Varying a nanobody against an AtuA-like ferredoxin-fold protein

The site on this target, an AtuA-like ferredoxin-fold domain-containing protein from Actinomycetes, posed a problem of mixed chemistry. Its strands and loops presented leucine, valine, proline and tryptophan alongside asparagines and charged side chains. A binder had to cover the nonpolar surface while leaving the polar groups either in water or paired with a suitable partner.

The target sequence was: MGMIRSELGQLAYARSGDKGGNANVGLWIPQGKPDAAVDWLLATVTEEWVKTLIPEAADMPVDIVPLPNLRGVNVVIHGWLGAGVAEGVRFDPQAKGLGEWLRARIIDIPEDLLGKDAL

The starting nanobody (VHH) was: EVQLLESGGGEVQPGGSLRLSCAASGFIFSEADVSWYRQAPGKQREWVSIIDKKGDTYYAESVKGRFTISRDNAKNTLYLQMSSLRAEDTAVYYCARTEFDPETLFGNVRVYWGQGTLVTVKP

Predicted starting complex, target first:
């Protein structure tokens, strides 16, 4: 299967927030995208993947929680708000929060999942 | 009080099979998404499989085709049938229940963990 460099947001929606000092990021595949994209998301979103994309989380515990009935996965980054990075992101009205930042990351995505419109 | 008690771990030869069980109490089992995770020595806990309340199943790529998750709602029990076992499958296996808060969509998820059962695949 061929891979293409594309924004995560071409496949996945995101919602994020903070609770009890943690960042919580939901990533999911909207209806209308292939069911195979859900399989891809669940296989791809690991603790190591998250820490590669968000190096500020390297020393923080990260839980990866599949939510297959919602076509998605939740990422919990413990202690995020106690780091200066989280406070800056939360105060920046230009930032869409951590979930929207993740959607903007350029990653390798199987071409089949994006269809003709990805190009 | 949520309680999850794993059993069925042990030593097995490569290529062998084991069935893990998880007895659940303290919640309505039939309404819960339940899952298996594992943790090899010196590594972080990783997801293995999940079965939702509708019975739909998902597997990590490393176990797909070799492991089968199932549930028996009448017995409040989660199972993991493992076959074609390899040395890299050696780990403590944990039963888990995921609680999802729909008011925050994906933004507030909790996982309740069992105590774990050790699976050792001998050389």
């Amino acid at each position: 299967m061929g891979m293409i460099r594309s924004e995560l947001g071409q496949l996945a929606y995101a919602r994020s927030g903070d609770k009890g000092g943690n960042a919580n990021v939901g990533l999911w595949i909207p209806q209308g995208k292939p069911d195979a994209a859900v399989d891809w998301l669940l296989a791809t979103v690991t603790e190591e993947w998250v820490k590669t994309l968000i190096p500020e989380a390297a020393d923080m515990p990260v839980d990866i929680v599949p939510l297959p009935n919602l076509r998605g996965v939740n990422v919990v980054i413990h202690g995020w708000l106690g780091a200066g990075v989280a406070e800056g992101v939360r105060f920046d009205p230009q930032a869409k929060g951590l979930g929207e930042w993740l959607r903007a990351r350029i990653i390798d995505i199987p071409e089949d999942l994006l269809g003709k419109d990805a190009l | 009080e949520v309680q999850l008690l794993e059993s069925g771990g042990g030593e097995v030869q490569p290529g062998g099979s084991l069935r893990l069980s998880c007895a659940a109490s303290g919640f309505i089992f039939s309404e819960a998404d339940v899952s298996w995770y594992r943790q090899a020595p010196g590594k972080q806990r990783e997801w293995v499989s999940i079965i939702d309340k509708k019975g739909d199943t998902y597997y990590a790529e490393s176990v797909k085709g070799r492991f089968t998750i199932s549930r028996d709602n009448a017995k409040n029990t989660l199972y993991l049938q493992m076959s074609s076992l390899r040395a890299e499958d050696t780990a403590v296996y944990y039963c888990a229940r995921t609680e999802f808060d729909p008011e925050t969509l994906f933004g507030n998820v909790r996982v309740y963990w069992g105590q774990g059962t050790l699976v050792t695949v001998k050389p």

Nothing here was measured; every structure and outcome is a computed prediction. Each trial mutated the working design, meaning the best nanobody so far, and was compared with it.

Trial 1. The interface after Tyr58→Ala, in CDR2, was predicted to be less stable. The tyrosine had rested against target Pro68, and the alanine variant could not be placed on the target with confidence. Aromatic rings pack well on proline, so losing the ring was a likely cause, although no reliable structure supported that reading. Tyr58 stayed.

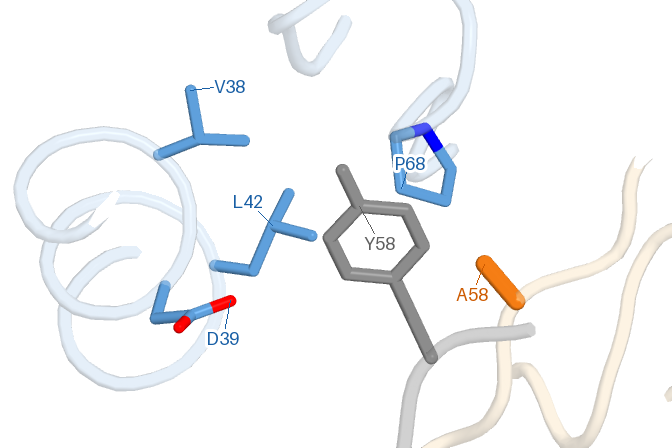
Tyr58→Ala near target Val38, Asp39, Leu42 and Pro68, with the old side chain gray, the new one orange and target residues blue. Throughout, dashed lines are the polar contacts of just the one model drawn; the text follows the consensus of the predictions, so the two can differ.

Trial 2. Combining Ile50→Glu in CDR2 with Thr98→Tyr and Asn108→Phe in CDR3 gave predicted binding indistinguishable from that of the working design. Position 50 exchanged packing on target Pro68 for a hydrogen bond to Asn69, position 98 moved from target Val65 to Leu67 and Leu70, and Phe108 covered target Gly17 and Asn24 as well as Lys19. The nanobody also shifted, pulling its Tyr58 off target Pro68. Gains and losses may have cancelled, and none of the mutations was kept.

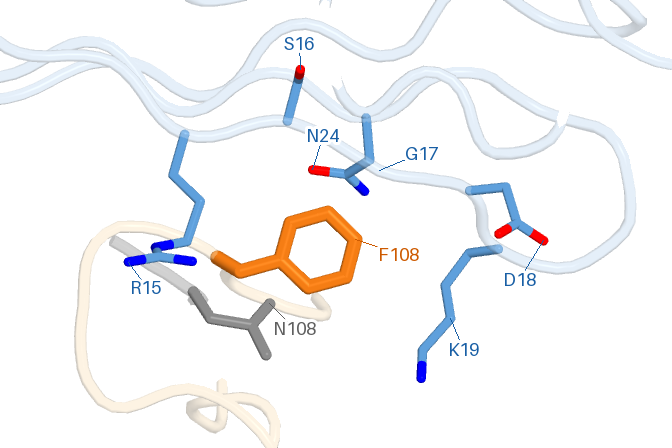
Asn108→Phe near target Gly17, Lys19 and Asn24, with the old binder laid onto the new pose.

Trial 3. With Lys53→Asp in place in CDR2, computed binding stayed level. Neither side chain made a lasting contact with the target, which probably explained why reversing the charge mattered so little in this design. The mutation was set aside.

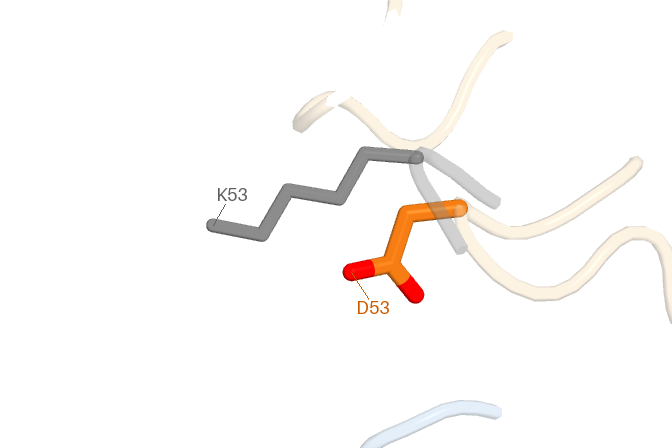
Lys53→Asp, with no target residue close enough to be drawn.

Trial 4. After Phe100→Val, Leu105→Tyr and Gly107→Asp, all in CDR3, the modelled interface was more stable. Val100 still lay against target Leu67 and Leu70, and Tyr105 still met target Trp28. Where Gly107 had offered a backbone hydrogen bond to target Asn24, aspartate packed against target Arg15 and Ser16 and formed a salt bridge with the arginine. That was the most visible change, but the trial could not divide the credit. All three mutations entered the working design.

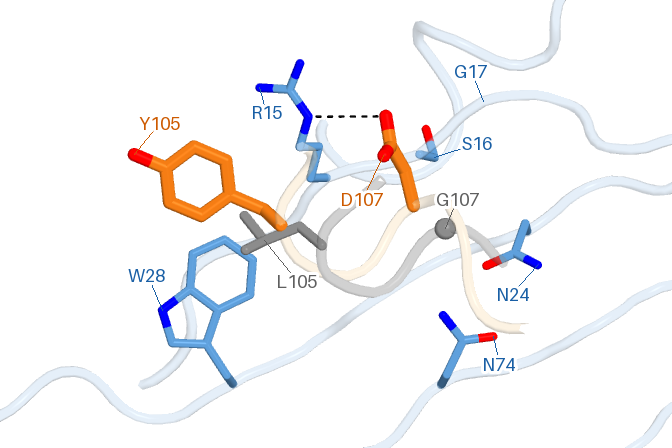
Gly107→Asp and Leu105→Tyr, with target residues including Arg15, Ser16, Asn24 and Trp28.

Trial 5. Asp52→Thr, in CDR2, was predicted to bind more tightly than the working design. Aspartate had lain against target Asn69, whereas threonine only grazed target Pro68. The gains appeared elsewhere: nanobody Tyr37 hydrogen-bonded to the backbone of target Ile64, nanobody Arg45 formed a salt bridge with target Asp63, and nanobody Tyr58 reached target Leu42. Removing a charge beside the target loop may have let the whole face settle better. Thr52 was carried forward.

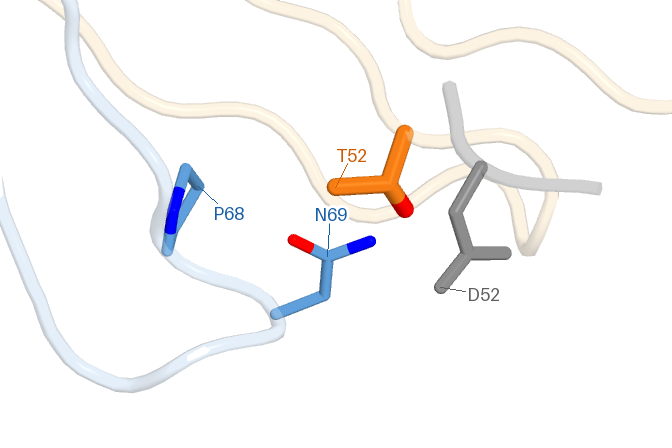
Asp52→Thr beside target Pro68 and Asn69.

Trial 6. With Glu103→Ala in CDR3, expected binding was unchanged. Neither residue engaged the target steadily, so trimming the side chain apparently removed nothing that the interface used. Glu103 remained.

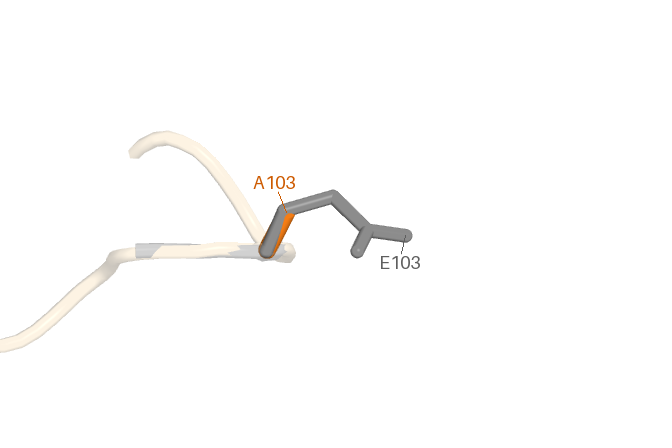
Glu103→Ala, with no target residue near enough to appear.

Trial 7. The interface after Thr104→Glu, Phe106→Met and Val111→Thr, all in CDR3, was computed to be less stable. Methionine kept much of the phenylalanine's nonpolar contact, including target Trp28, Leu67 and Leu70, but lost both the packing and the backbone hydrogen bond at target Gly26. Thr111 barely reached target Val65, against which valine had packed, and Glu104 lost a faint contact with target Arg15. Poorer nonpolar fit was a reasonable explanation, though no single mutation could be blamed. All were dropped.

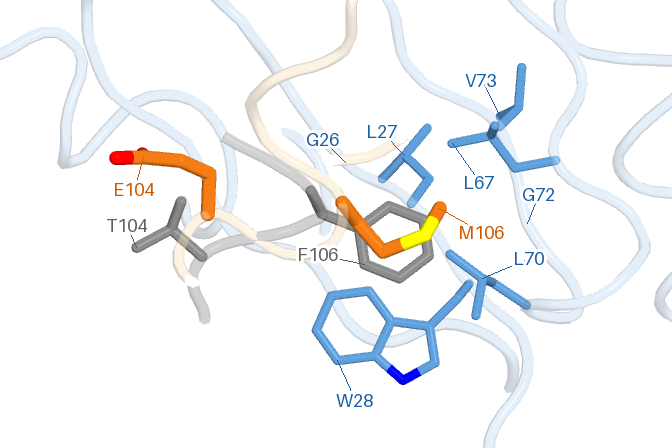
Phe106→Met and Thr104→Glu, with target residues including Gly26, Trp28, Leu67 and Leu70.

Trial 8. Thr104→Tyr left predicted affinity about where it had been. Threonine had only brushed target Arg15, and the larger ring found no steady partner, suggesting that this CDR3 position contributed little. The working design kept Thr104.

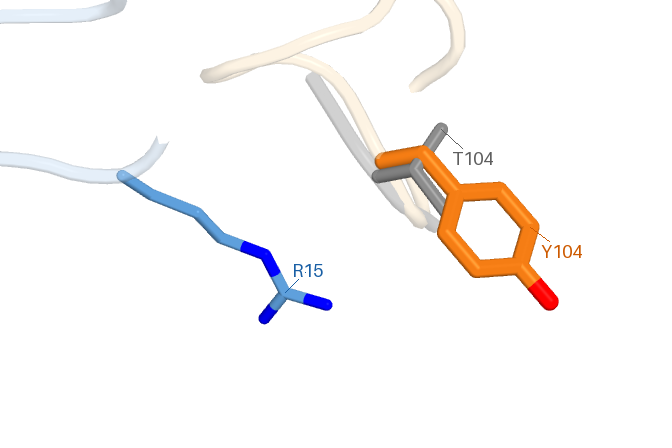
Thr104→Tyr near target Arg15.

Trial 9. With Asn108→Asp in CDR3, modelled binding held steady. A hydrogen bond to target Lys19 became a salt bridge, while nanobody Val109 lost its backbone hydrogen bond to target Asn24. Charged groups must shed water to pair, so the new bridge may have been worth little more than the neutral bond. The mutation was not adopted.

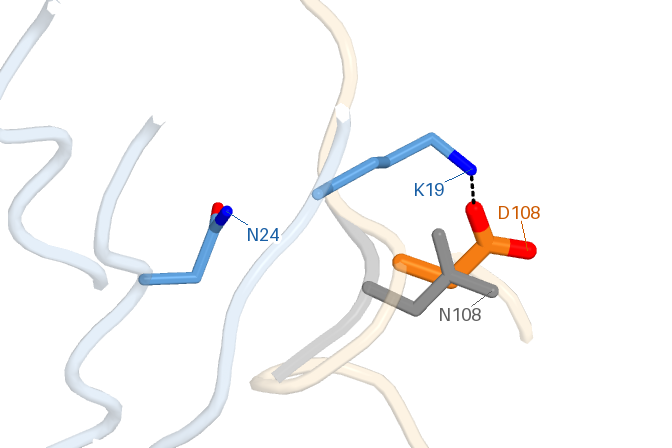
Asn108→Asp beside target Lys19 and Asn24.

Trial 10. After Thr52→Ile in CDR2, together with Phe106→Gly and Arg110→Pro in CDR3, the predicted interface was far less stable. Phe106 had packed against target Gly26, Trp28, Leu67, Leu70 and Gly72, whereas glycine made only glancing contacts and lost the position's backbone hydrogen bonds. Ile52 met target Pro68 and Asn69, and position 110 had no steady partner before or after. The missing ring was the likeliest cause, but glycine and proline could also have altered the shape of the loop. The set was discarded.

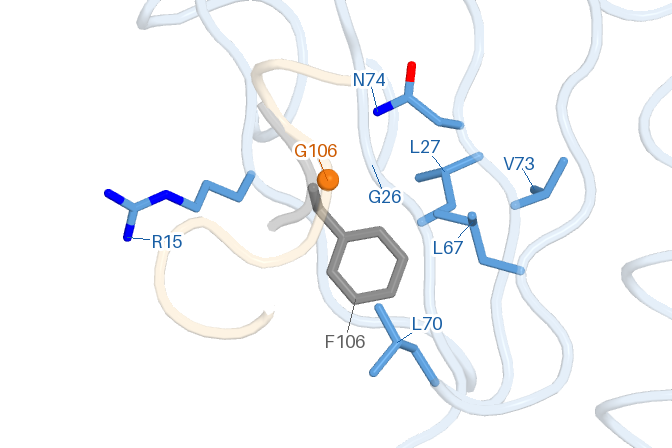
Phe106→Gly among target residues including Gly26, Leu67, Leu70 and Asn74.

Trial 11. Val111→Phe, in CDR3, was expected to bind more loosely than the working design. The ring kept valine's contact with target Val65 and added target Asp63, but nanobody Asp107 left target Ser16 and nanobody Val109 lost its hydrogen bond to target Asn24. The extra bulk may have displaced the neighboring stretch of CDR3. Val111 stayed.

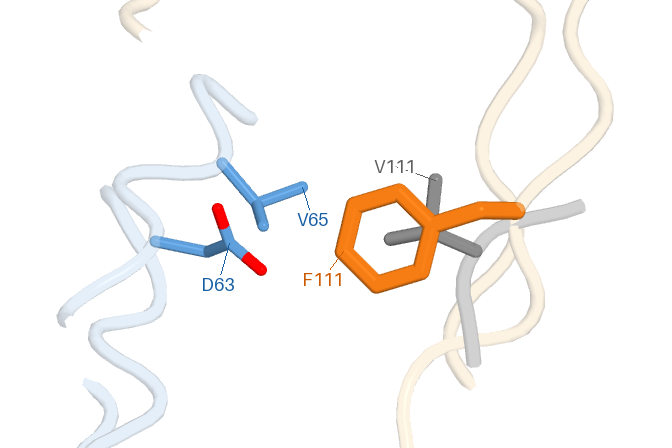
Val111→Phe against target Asp63 and Val65.

Trial 12. With Ile50→Trp in CDR2, computed binding fell sharply. Isoleucine had fitted against target Pro66 and Pro68, while tryptophan lay across Leu67, Pro68 and Asn69. Meanwhile nanobody Tyr37, Tyr58 and Thr98 lost their respective contacts with target Ile64, Leu42 and Val65. The large indole probably wedged the surrounding surfaces apart, and Ile50 was retained.

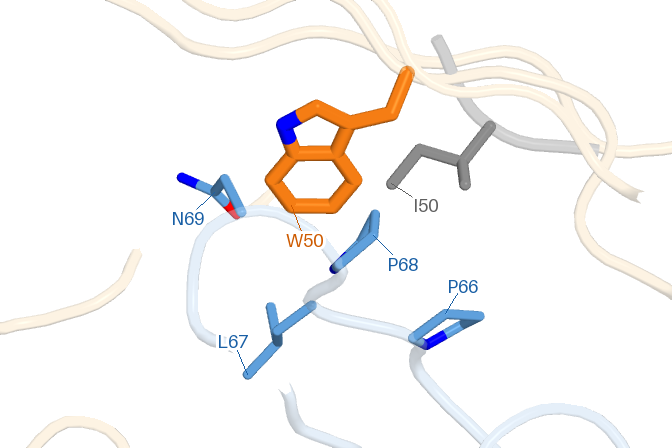
Ile50→Trp beside target Pro66, Leu67, Pro68 and Asn69.

Trial 13. The modelled interface after Tyr58→Arg was much less stable. Arginine still touched target Leu42 and Pro68, and even added contact with target Val38 and a salt bridge to Asp39. However, the bridge from nanobody Arg45 to target Asp63 disappeared, as did the backbone hydrogen bond from nanobody Phe106 to target Asn74. Taken with the alanine result, this suggested that the site preferred an aromatic ring, for which a charge pair was no substitute. Tyr58 was kept.

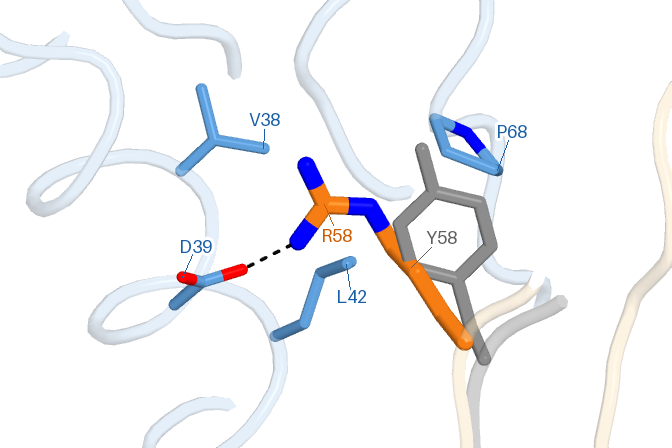
Tyr58→Arg with target Val38, Asp39, Leu42 and Pro68.

Trial 14. Asp107→Thr, in CDR3, was predicted to bind about as well as the working design. Threonine preserved the packing on target Arg15 and Ser16 without the salt bridge. The charge therefore seemed dispensable, a reason not to credit that bridge for the gain in trial 4. Asp107 remained.

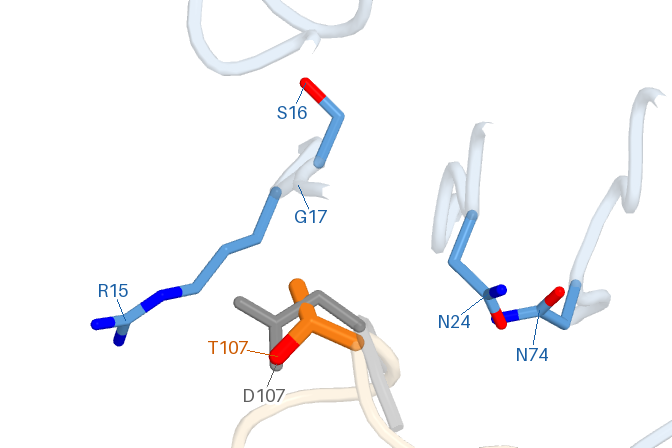
Asp107→Thr near target Arg15, Ser16, Gly17, Asn24 and Asn74.

Trial 15. With Lys53→Asp tried again, now on the current working design, predicted binding rose. Lysine had lacked a steady partner, but this time aspartate hydrogen-bonded to target Asn69. Backbone hydrogen bonds in CDR3 also rearranged, with Phe106 switching from target Asn74 to Asn24 and Val109 from target Asn24 to Lys19. In trial 3 the neighboring residue had been Asp52, so its replacement by threonine may have made a negative charge here more useful, although CDR3 had changed too. Asp53 joined the working design.

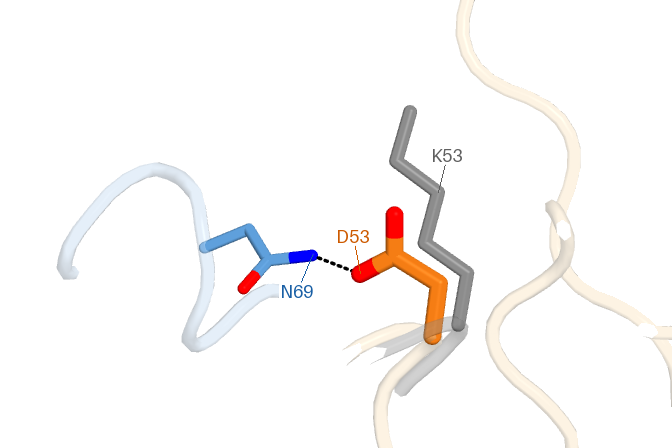
Lys53→Asp beside target Asn69.

Trial 16. The interface after Arg110→Ile, in CDR3, was computed to be as stable as before. Isoleucine packed against target Lys19, where arginine had made no lasting contact, but nanobody Val109 lost its backbone hydrogen bond to that lysine. This and other small exchanges appeared to balance, and Arg110 stayed.

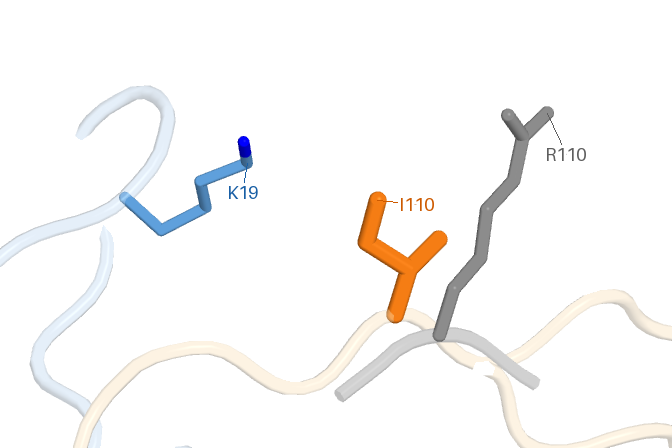
Arg110→Ile beside target Lys19.

The best design overall was the one from trial 15, carrying Asp52→Thr, Lys53→Asp, Phe100→Val, Leu105→Tyr and Gly107→Asp. It was predicted to bind far better than the starting nanobody, and its interface was modelled with confidence.

Its sequence was: EVQLLESGGGEVQPGGSLRLSCAASGFIFSEADVSWYRQAPGKQREWVSIITDKGDTYYAESVKGRFTISRDNAKNTLYLQMSSLRAEDTAVYYCARTEVDPETYFDNVRVYWGQGTLVTVKP

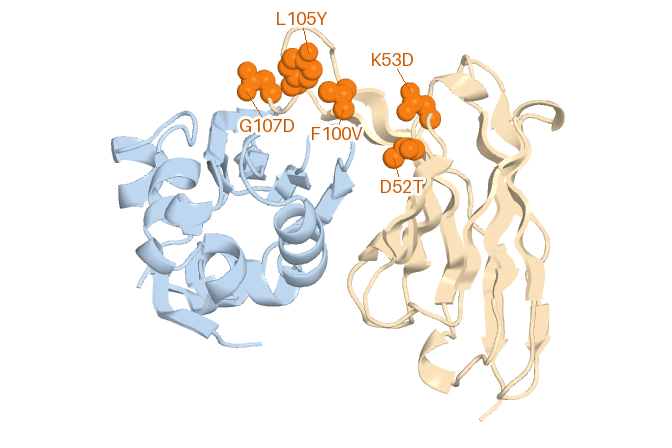
The whole final complex, with the target pale blue, the nanobody pale orange and the side chains that differ from the start as orange spheres.

The predictions favored a binder with two aromatic anchors: Phe106 on the patch formed by target Gly26, Trp28, Leu67 and Leu70, and Tyr58 against target Leu42 and Pro68. The case for Phe106 was less direct, because it was only ever changed alongside other residues. Around these anchors they favored compact nonpolar side chains, with Ile50 on target Pro66 and Pro68 and Val111 on target Val65. Near target Asn69, the preferred pairing was a neutral threonine at nanobody position 52 and a hydrogen-bonding aspartate at 53. Either aspartate or threonine served at 107 against target Arg15, while nanobody positions 103, 104, 108 and 110 tolerated the single mutations tried without benefit. The changes to avoid were removing either aromatic anchor and placing bulky rings at 50 or 111, even where the replacement offered a new contact or salt bridge.